The target is a nucleotidyltransferase domain-containing protein from Bacteroidota: MLTFNHSGLLVPDNKIASTIQELENEFVSKIASIKRREIFEAYVKYNEDFKKVCNLDKLHQWIDGSYVTKKINPGDIDLLTFVDNSIVSQLGSKLDDFVYPKSELLYGVDAYIIEVYPENHPNNFRYRGDVAYWLDRFTKTRRIRGNKLSKGFLEIKS

The starting binder is an antibody Fv, numbered sequentially along each chain: VH: EVQLVQSGAEVKKPGASVKVSCKASGYTFTDYYMHWVRQAPGQGLEWIGYIIPEDGGTTYRRKFQGRVTMTADTSTSTVYMELSSLRSEDTAVYYCARAKRGEFYFAYWGQGTLVTVSS VL: DVQVTQSPSSLSASVGDRVTITCRSSQSLSKKYADEDLSWYLHKPGKAPQLLIYEASIRASGVPDRFSGSGSGTDFTLTISSLQPEDFATYYCQQSDPRSWTFGQGTKVEIK

Modelled complex:
């Protein structure tokens, strides 16, 4: 069950465990918007193609932006996909279609990838830096009249 | 009211280690990351890494991975940076600088610590 | 890694001049947040760096309004509208990316 504050933002101000079914239910079925349905279908297609390219059964993602608010017609969906560093290294530019700017052109999705380095990996600091950066961005709105509002975002393992 | 006070200048020989301290006051120590930045003579500013005092987590720039260790003592509100296997090019002024989670800029800096590596 | 290049490396100007320093990064880090990742610093020998501008355009507390920042994406500018004697210093832009906190190489401003 997802909870929103009076501004239509998710609470608590952290990552919130969810599912694709809950995403569709709360942000497509319960909000009358043709745009939201179109974006959701694009997101499903994005995930199907991503899984095929990476040879993955499941994806680990964070979902943010106005799409996961009470805004009636958000312009897009913002998301991050966590991908093991070995997969990113192996595929290289084959992943370009799945990140901004090409992901927006091809799917209408504002997407990024976080490379996952295990705790004992010499590049683990890159992963921790990425997580800190995006956690900050995803737990706050953009600055409006000098202020950023705190909010939650969705974590989905599908 | 925010103050970052660093330990004094150090002179070291190549191959030695140096440990620089940064004592924080005037704010809730565990709410902020502590970064280290250095400037070698005639060079620009160079980021080294940061520590998260709350849980001791660290992130180091690749260039320094394996040679730098950062620690925090929450009981004294002090961060330490140790750099090992010193070389002459490590001669620099070392600064601590505070940033909150989500801040990607440094409003508060320590006074700097000159580390000189010479034979 | 993101690379950050400043221009010019040095300049000479007179008190009262308008001074412009540019900062170019090798890539934009995100669609919506690129300008939130850029800051400008003033640095004088023997002193700690001083934050001038953060989030590309916001003056830090206590910074005179002759300093302004602008730009977005990969191209950013620091402007000093009327150079004062105390403004002769080295200026750095800094762009943070989740994997690196990168300073430009610096711009030394000398007063004629």
């Amino acid at each position: 069950m997802l909870t929103f504050n009076h501004s239509g933002l998710l609470v608590p101000d952290n990552k919130i465990a969810s599912t694709i079914q809950e995403l569709e239910n709360e942000f497509v079925s319960k909000i009358a918007s043709i745009k939201r349905r179109e974006i959701f279908e694009a997101y499903v297609k994005y995930n199907e193609d991503f899984k095929k390219v990476c040879n993955l059964d499941k994806l680990h993602q964070w979902i943010d932006g106005s799409y996961v608010t009470k805004k009636i017609n958000p312009g897009d969906i913002d998301l991050l996909t966590f991908v093991d560093n070995s997969i990113v290294s192996q595929l290289g530019s084959k992943l370009d279609d799945f990140v901004y700017p090409k992901s927006e052109l091809l799917y209408g999705v504002d997407a990024y990838i976080i490379e996952v380095y295990p705790e004992n990996h010499p590049n683990n600091f890159r992963y921790r830096g990425d997580v800190a950066y995006w956690l900050d961005r995803f737990t706050k709105t953009r600055r409006i009249r000098g202020n950023k509002l705190s909010k939650g975002f969705l974590e989905i393992k599908s | 009211e925010v103050q970052l006070v660093q330990s004094g200048a150090e002179v070291k020989k190549p191959g030695a280690s140096v440990k620089v301290s940064c004592k924080a006051s005037g704010y809730t120590f565990t709410d902020y990351y502590m970064h280290w930045v250095r400037q070698a003579p005639g060079q620009g500013l160079e980021w080294i890494g940061y520590i998260i005092p709350e849980d001791g987590g660290t992130t180091y720039r690749r260039k320094f991975q394996g040679r730098v260790t950062m620690t925090a003592d929450t009981s004294t509100s002090t961060v330490y940076m140790e750099l090992s296997s010193l070389r002459s090019e490590d001669t620099a002024v070392y600064y601590c600088a505070r940033a909150k989670r989500g801040e990607f800029y440094f409003a508060y800096w320590g006074q700097g610590t000159l580390v000189t590596v010479s034979s | 890694d993101v690379q950050v290049t400043q221009s010019p490396s040095s300049l000479s100007a007179s008190v009262g001049d308008r001074v412009t320093i540019t900062c170019r990064s090798s890539q934009s880090l995100s669609k919506k947040y690129a300008d939130e990742d850029l800051s400008w610093y003033l640095h004088k020998p023997g002193k700690a760096p001083q934050l001038l501008i953060y989030e590309a355009s916001i003056r830090a507390s206590g910074v005179p309004d002759r300093f302004s920042g602008s730009g977005s994406g990969t191209d950013f500018t620091l402007t000093i509208s009327s150079l004062q004697p105390e403004d002769f210093a080295t200026y750095y832009c800094q762009q943070s990316d989740p994997r690196s906190w990168t300073f430009g190489q610096g711009t030394k401003v000398e007063i004629k």

The site centers on a target helix carrying Asp130, Tyr133, Trp134, Asp136 and Arg137. Nearby, the target offers an acidic patch (Asp76, Asp78, Asp110) and a basic loop (Lys140, Arg142, Arg143, Lys148). All structures and outcomes here are computed rather than measured, with each effect coming from a comparison of predicted interfaces.

The first variant changes light-chain Lys31 to Arg, Glu55 to Arg and Arg99 to Tyr. All three original residues form salt bridges: Lys31 with target Asp76 and Glu104, Glu55 with target Arg143 and Lys148, and Arg99 with target Glu115 and Asp130. The predicted call is far worse, and no reliable complex emerges. Placing arginine against the basic loop is a plausible cause, though the mutations cannot be separated.

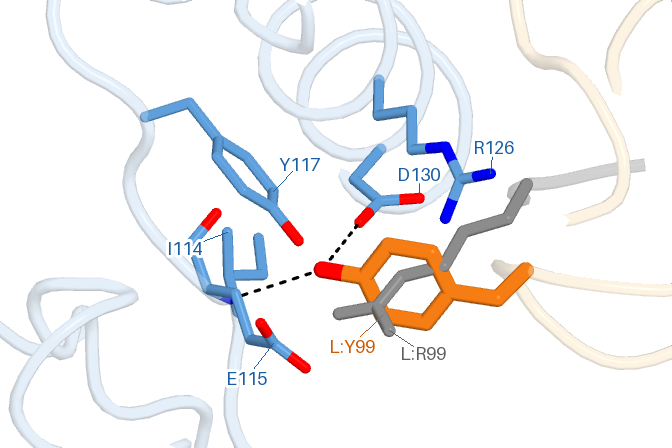
Light-chain Arg99 to Tyr, with the old side chain gray, the new one orange, and target residues including Glu115, Arg126 and Asp130 blue. Only one of the repeated predictions is pictured each time, with dashes for its possible hydrogen bonds; some don't hold up in repeat predictions, and the text doesn't count them.

Next, heavy-chain Arg101 to Met is paired with light-chain Arg99 to Gly. The former arginine only grazes target Leu135, Asp136 and Lys140, while the latter pairs with target Glu115 and Asp130. When modelled, the combination hurts binding. The binder's placement is uncertain, but glycine cannot keep those salt bridges, which may contribute.

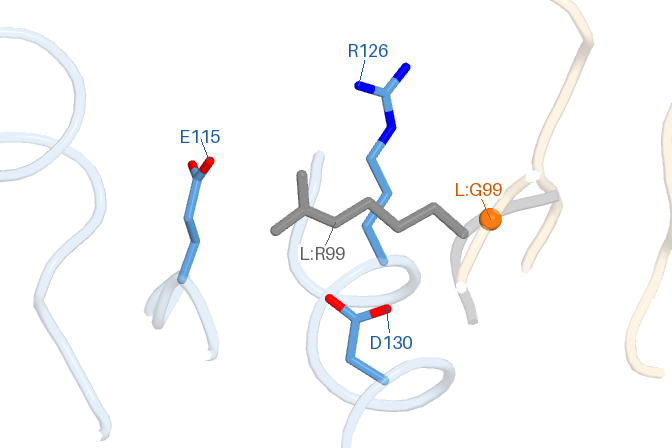
Light-chain Arg99 to Gly beside target Glu115, Arg126 and Asp130.

Light-chain Glu55 to Gln and Ile58 to Tyr alter the acid paired with target Arg143 and Lys148 and a neighbor that brushes the same arginine. Together they compromise predicted affinity. There is no dependable pose, but both replacements of Glu55 remove its negative charge, suggesting that the basic loop prefers an acid here.

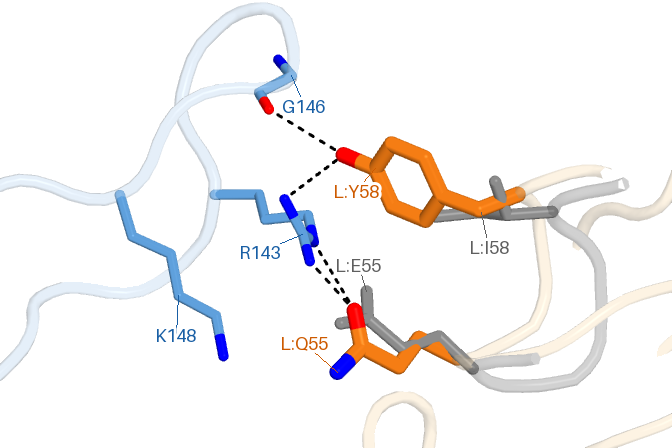
Light-chain Glu55 to Gln and Ile58 to Tyr near target Arg143 and Lys148.

Light-chain Tyr33 to Glu replaces a ring resting against target Trp134 and Arg137. The predicted outcome for target engagement is essentially no change, and the mutation is not kept. The pose shifts, letting the glutamate hydrogen bond to target Ser66, although close to the like charges of Asp76 and Asp78. Heavy-chain Glu103 gains a salt bridge to target Arg143, while light-chain Lys32 loses one to target Asp78. Gains and losses may roughly cancel.

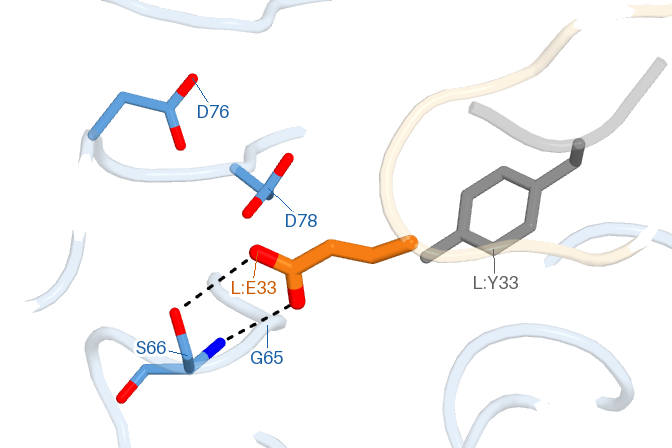
Light-chain Tyr33 to Glu near target Ser66, Asp76 and Asp78, with the old binder laid onto the new pose.

Light-chain Asp97 to Ser changes a CDR-L3 residue with no consistent target contact. This mutant should bind more avidly than the start, and it becomes the best design so far. Serine makes no steady contact either, but light-chain Lys32 gains a salt bridge to target Asp110. The effect is probably indirect, perhaps through loop shape or reduced negative charge.

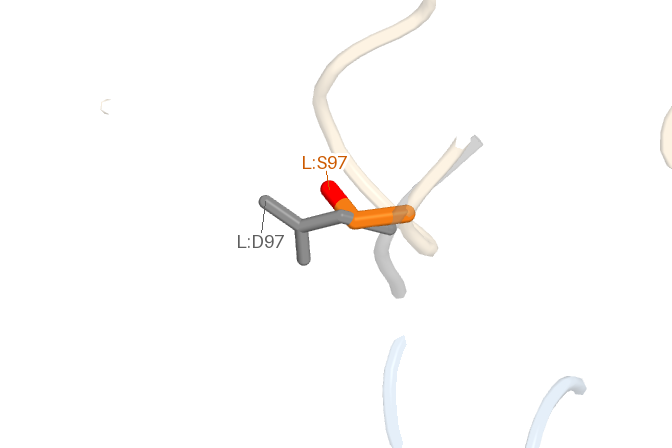
Light-chain Asp97 to Ser, with no target residue close enough to draw.

On that background come heavy-chain Tyr33 to Leu, heavy-chain Glu54 to Arg and light-chain Arg99 to Gln. Of the old residues, only Arg99 steadily engages the target, through Asp130. The computed call is far better, and all three are carried forward.

In a shifted pose, light-chain Gln99 hydrogen bonds to target Arg126 and Asp130. A neutral amide may suit a spot flanked by opposite charges. Heavy-chain Leu33 skims target Asp136, and heavy-chain Arg54 has no regular partner. Meanwhile, heavy-chain Arg101 gains a salt bridge to target Asp136, and the heavy-chain Gly102 backbone bonds to target Asp136 and Lys148. No single mutation can take the credit.

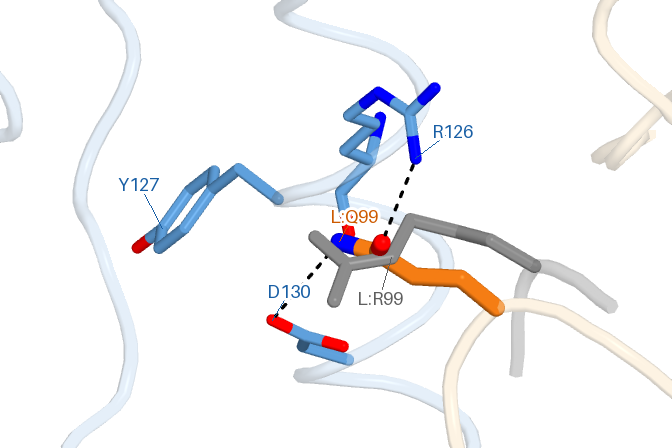
Light-chain Arg99 to Gln with target Arg126, Tyr127 and Asp130.

Light-chain Tyr33 to Arg removes a side chain that now hydrogen bonds to target Asp64 and lies against Trp134 and Arg137. In the model, this hurts binding. The arginine forms a salt bridge with target Asp64, but the ring packing disappears, and light-chain Glu36 loses its bridges to target Arg137 and Lys148. New charge pairs elsewhere apparently do not compensate.

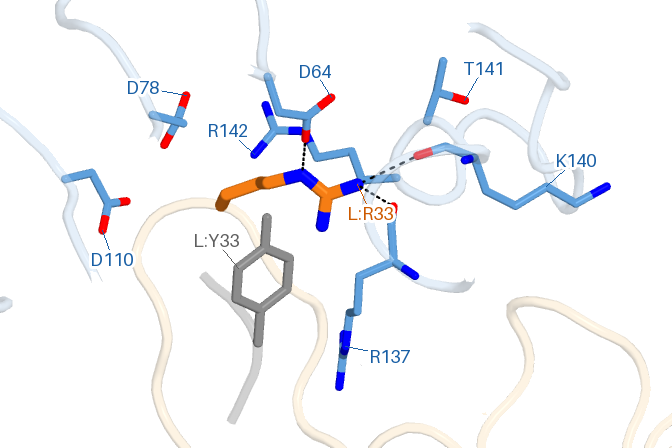
Light-chain Tyr33 to Arg near target Asp64, Asp78 and Arg137, with the old binder laid onto the new pose.

Another variant combines heavy-chain Phe104 to Glu with light-chain Lys31 to Ile and Ser97 to Leu. Phe104 sits against target Tyr133 and Arg137, Lys31 leans on target Tyr100, and Ser97 just reaches target Tyr133. The expected affinity is severely compromised, and no convincing complex forms. Trading an aromatic ring for a charge at the central helix is a likely cost, though it is not tested alone.

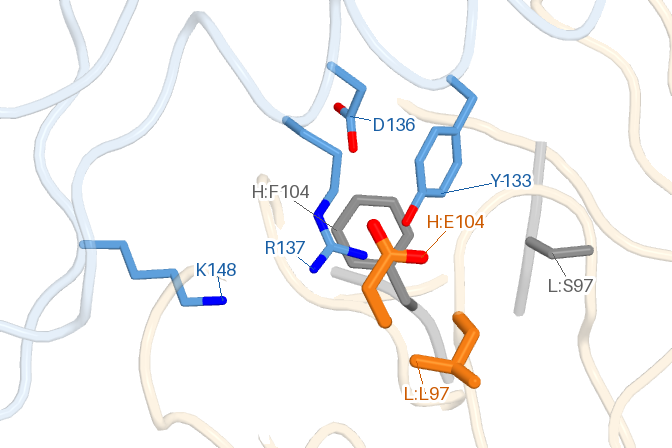
Heavy-chain Phe104 to Glu and light-chain Ser97 to Leu around target Tyr133, Asp136 and Arg137.

Light-chain Leu29 to Phe enlarges a CDR-L1 residue whose backbone hydrogen bonds to target Tyr112. For predicted engagement, the result is a loss. Phenylalanine makes only glancing contact with target Tyr112 and Tyr133, the backbone bond is gone, and light-chain Glu36 parts from target Lys148. The bulkier ring may displace the loop.

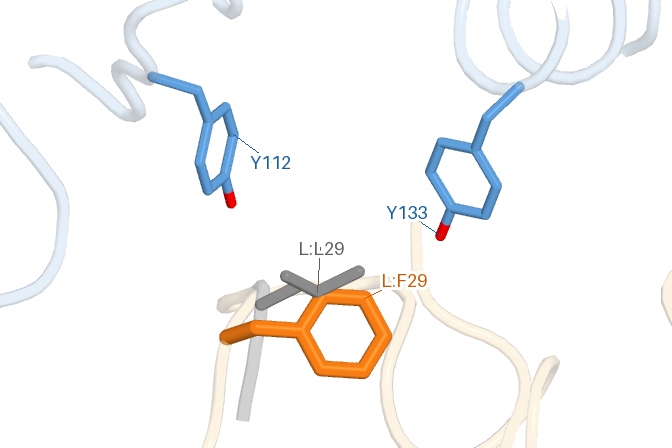
Light-chain Leu29 to Phe beside target Tyr112 and Tyr133.

Heavy-chain Gly102 to Ser comes with light-chain Tyr33 to Gly and Glu36 to Thr. These affect, respectively, the backbone bonded to target Asp136 and Lys148, the ring on target Trp134 and Arg137, and the acid bridging target Arg137 and Lys148. The mutant is expected to bind far less avidly than the best design so far. It cannot be placed reliably, perhaps because several neighboring anchors change at once.

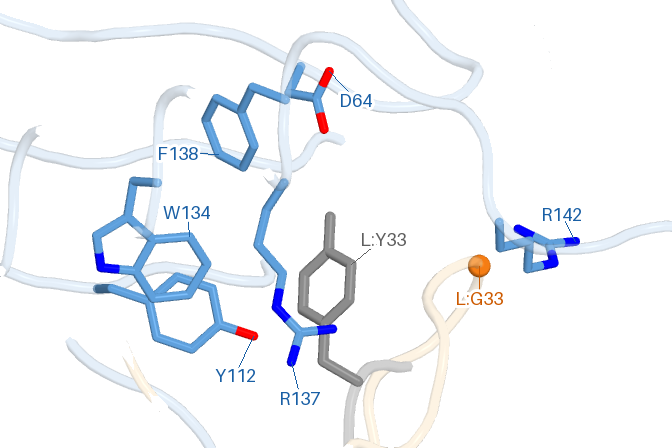
Light-chain Tyr33 to Gly, laid onto the earlier design's pose, near target Asp64, Trp134 and Arg137.

Light-chain Leu29 to Phe returns alongside two light-chain reversions, Ser97 to Asp and Gln99 to Arg. Beforehand, Leu29 bonds to target Tyr112, Ser97 grazes target Tyr133, and Gln99 bonds to target Arg126 and Asp130. The predicted call is worse.

Phe29 now nestles against target Tyr133 and Trp134, and Asp97 stays peripheral. Arg99 pairs with target Glu115 and Asp130 but brings its positive charge near target Arg126. That repulsion may matter, yet Phe29 is unfavorable alone, so the cost of the reversions is unclear.

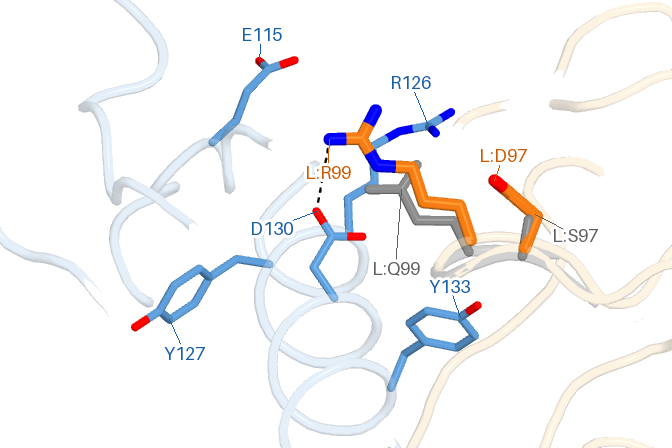
Light-chain Gln99 to Arg and Ser97 to Asp with target Glu115, Arg126, Asp130 and Tyr133.

Heavy-chain Gly102 to Tyr is combined with light-chain Glu36 to Gln and Pro98 to Val. The glycine backbone bonds to target Asp136 and Lys148, the glutamate pairs with target Arg137 and Lys148, and the proline covers target Asp130, Tyr133 and Trp134. Evaluated computationally, the set hurts binding badly. Without a trustworthy pose, crowding at the glycine, lost charge pairing and a looser CDR-L3 all remain possible explanations.

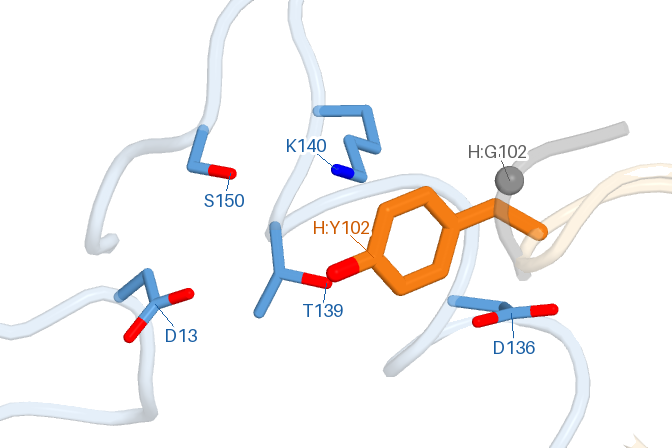
Heavy-chain Gly102 to Tyr, laid onto the earlier design's pose, near target Asp136, Thr139 and Lys140.

Heavy-chain Leu33 to Phe accompanies light-chain Asp37 to Ala. The leucine hardly reaches target Asp136, whereas the aspartate hydrogen bonds to target Tyr133 and forms a salt bridge with Arg137. Introduced together, they improve predicted affinity, giving a new best design so far.

Phe33 has no steady contact, and Ala37 only brushes target Arg137. Elsewhere, heavy-chain Thr59 meets target Gly129, heavy-chain Glu103 pairs with target Lys148, and light-chain Leu29 settles on target Trp134. Burying the aspartate may have cost more than its bonds returned, but either mutation could be responsible.

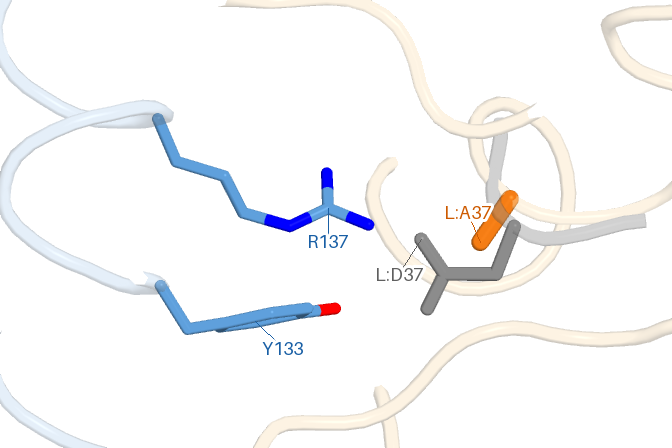
Light-chain Asp37 to Ala beside target Tyr133 and Arg137.

From there, heavy-chain Phe104 to Tyr joins light-chain Leu29 to Val and Glu36 to Trp. Phe104 contacts target Tyr133 and Arg137, Leu29 touches target Trp134, and Glu36 bridges target Arg137 and Lys148. The modelled outcome for engagement is a large loss.

Tyr104 keeps the packing and adds a hydrogen bond to target Asp136, while Val29 no longer reaches target Trp134. Trp36 spreads across the target's basic loop but cannot form salt bridges, so the added surface may be a poor substitute for complementary charge.

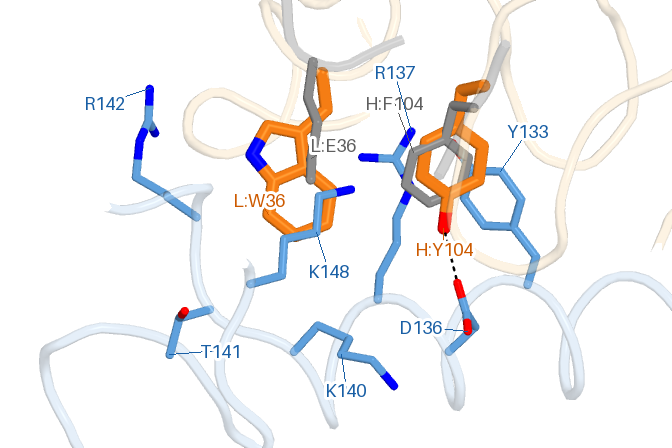
Heavy-chain Phe104 to Tyr and light-chain Glu36 to Trp among target Tyr133, Asp136, Arg137 and Lys148.

Light-chain Tyr33 to Glu is tried again, now where the tyrosine hydrogen bonds to target Asp78 and fits against Tyr112, Trp134 and Arg137. This mutant should bind far less avidly than the best design so far, and no clear pose is predicted. The same mutation is neutral in the starting design, where the binder shifts. The present interface may depend more on the ring, or be less able to rearrange.

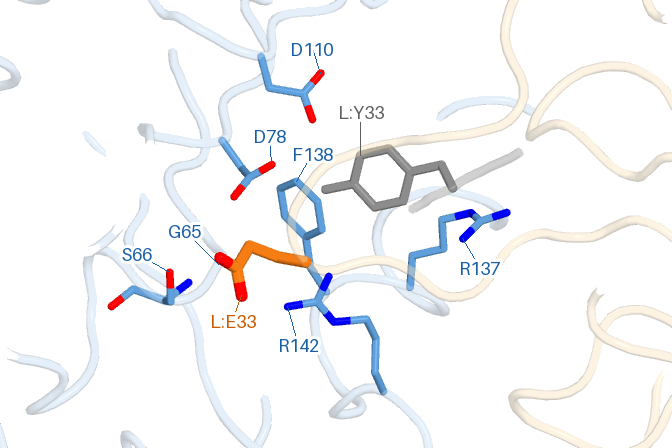
Light-chain Tyr33 to Glu, laid onto the earlier design's pose, near target Asp78, Asp110 and Arg137.

The overall best design carries heavy-chain Tyr33 to Phe and Glu54 to Arg, plus light-chain Asp37 to Ala, Asp97 to Ser and Arg99 to Gln. It is predicted to bind far better than the start, with a confidently modelled interface: VH: EVQLVQSGAEVKKPGASVKVSCKASGYTFTDYFMHWVRQAPGQGLEWIGYIIPRDGGTTYRRKFQGRVTMTADTSTSTVYMELSSLRSEDTAVYYCARAKRGEFYFAYWGQGTLVTVSS VL: DVQVTQSPSSLSASVGDRVTITCRSSQSLSKKYADEALSWYLHKPGKAPQLLIYEASIRASGVPDRFSGSGSGTDFTLTISSLQPEDFATYYCQQSSPQSWTFGQGTKVEIK

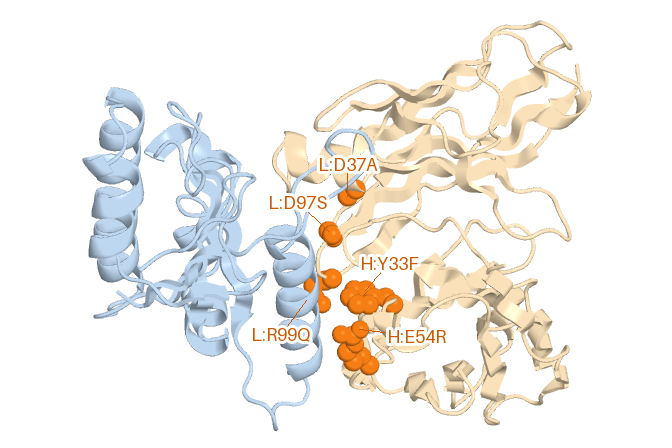
The whole final complex, with the target pale blue, the binder pale orange and side chains that differ from the start as orange spheres.

Against this target, the predictions favor ring packing on the central helix, with heavy-chain Phe104 and light-chain Tyr33 and Pro98 covering target Tyr133, Trp134 and Arg137. Around that core they favor matched charges: light-chain Glu36 and Glu55 and heavy-chain Glu103 toward target Arg137, Arg143 and Lys148, light-chain Lys32 toward target Asp78 and Asp110, and heavy-chain Arg101 toward target Asp136.

Single mutations support serine over aspartate at light-chain 97 and leucine over phenylalanine at light-chain 29. Combined mutations point, less firmly, to glutamine at light-chain 99, alanine at light-chain 37 and glycine at heavy-chain 102. The predictions generally disfavor replacing the core aromatics with charges or removing the acids that face the basic loop, and an extra salt bridge alone does not reliably make a design better.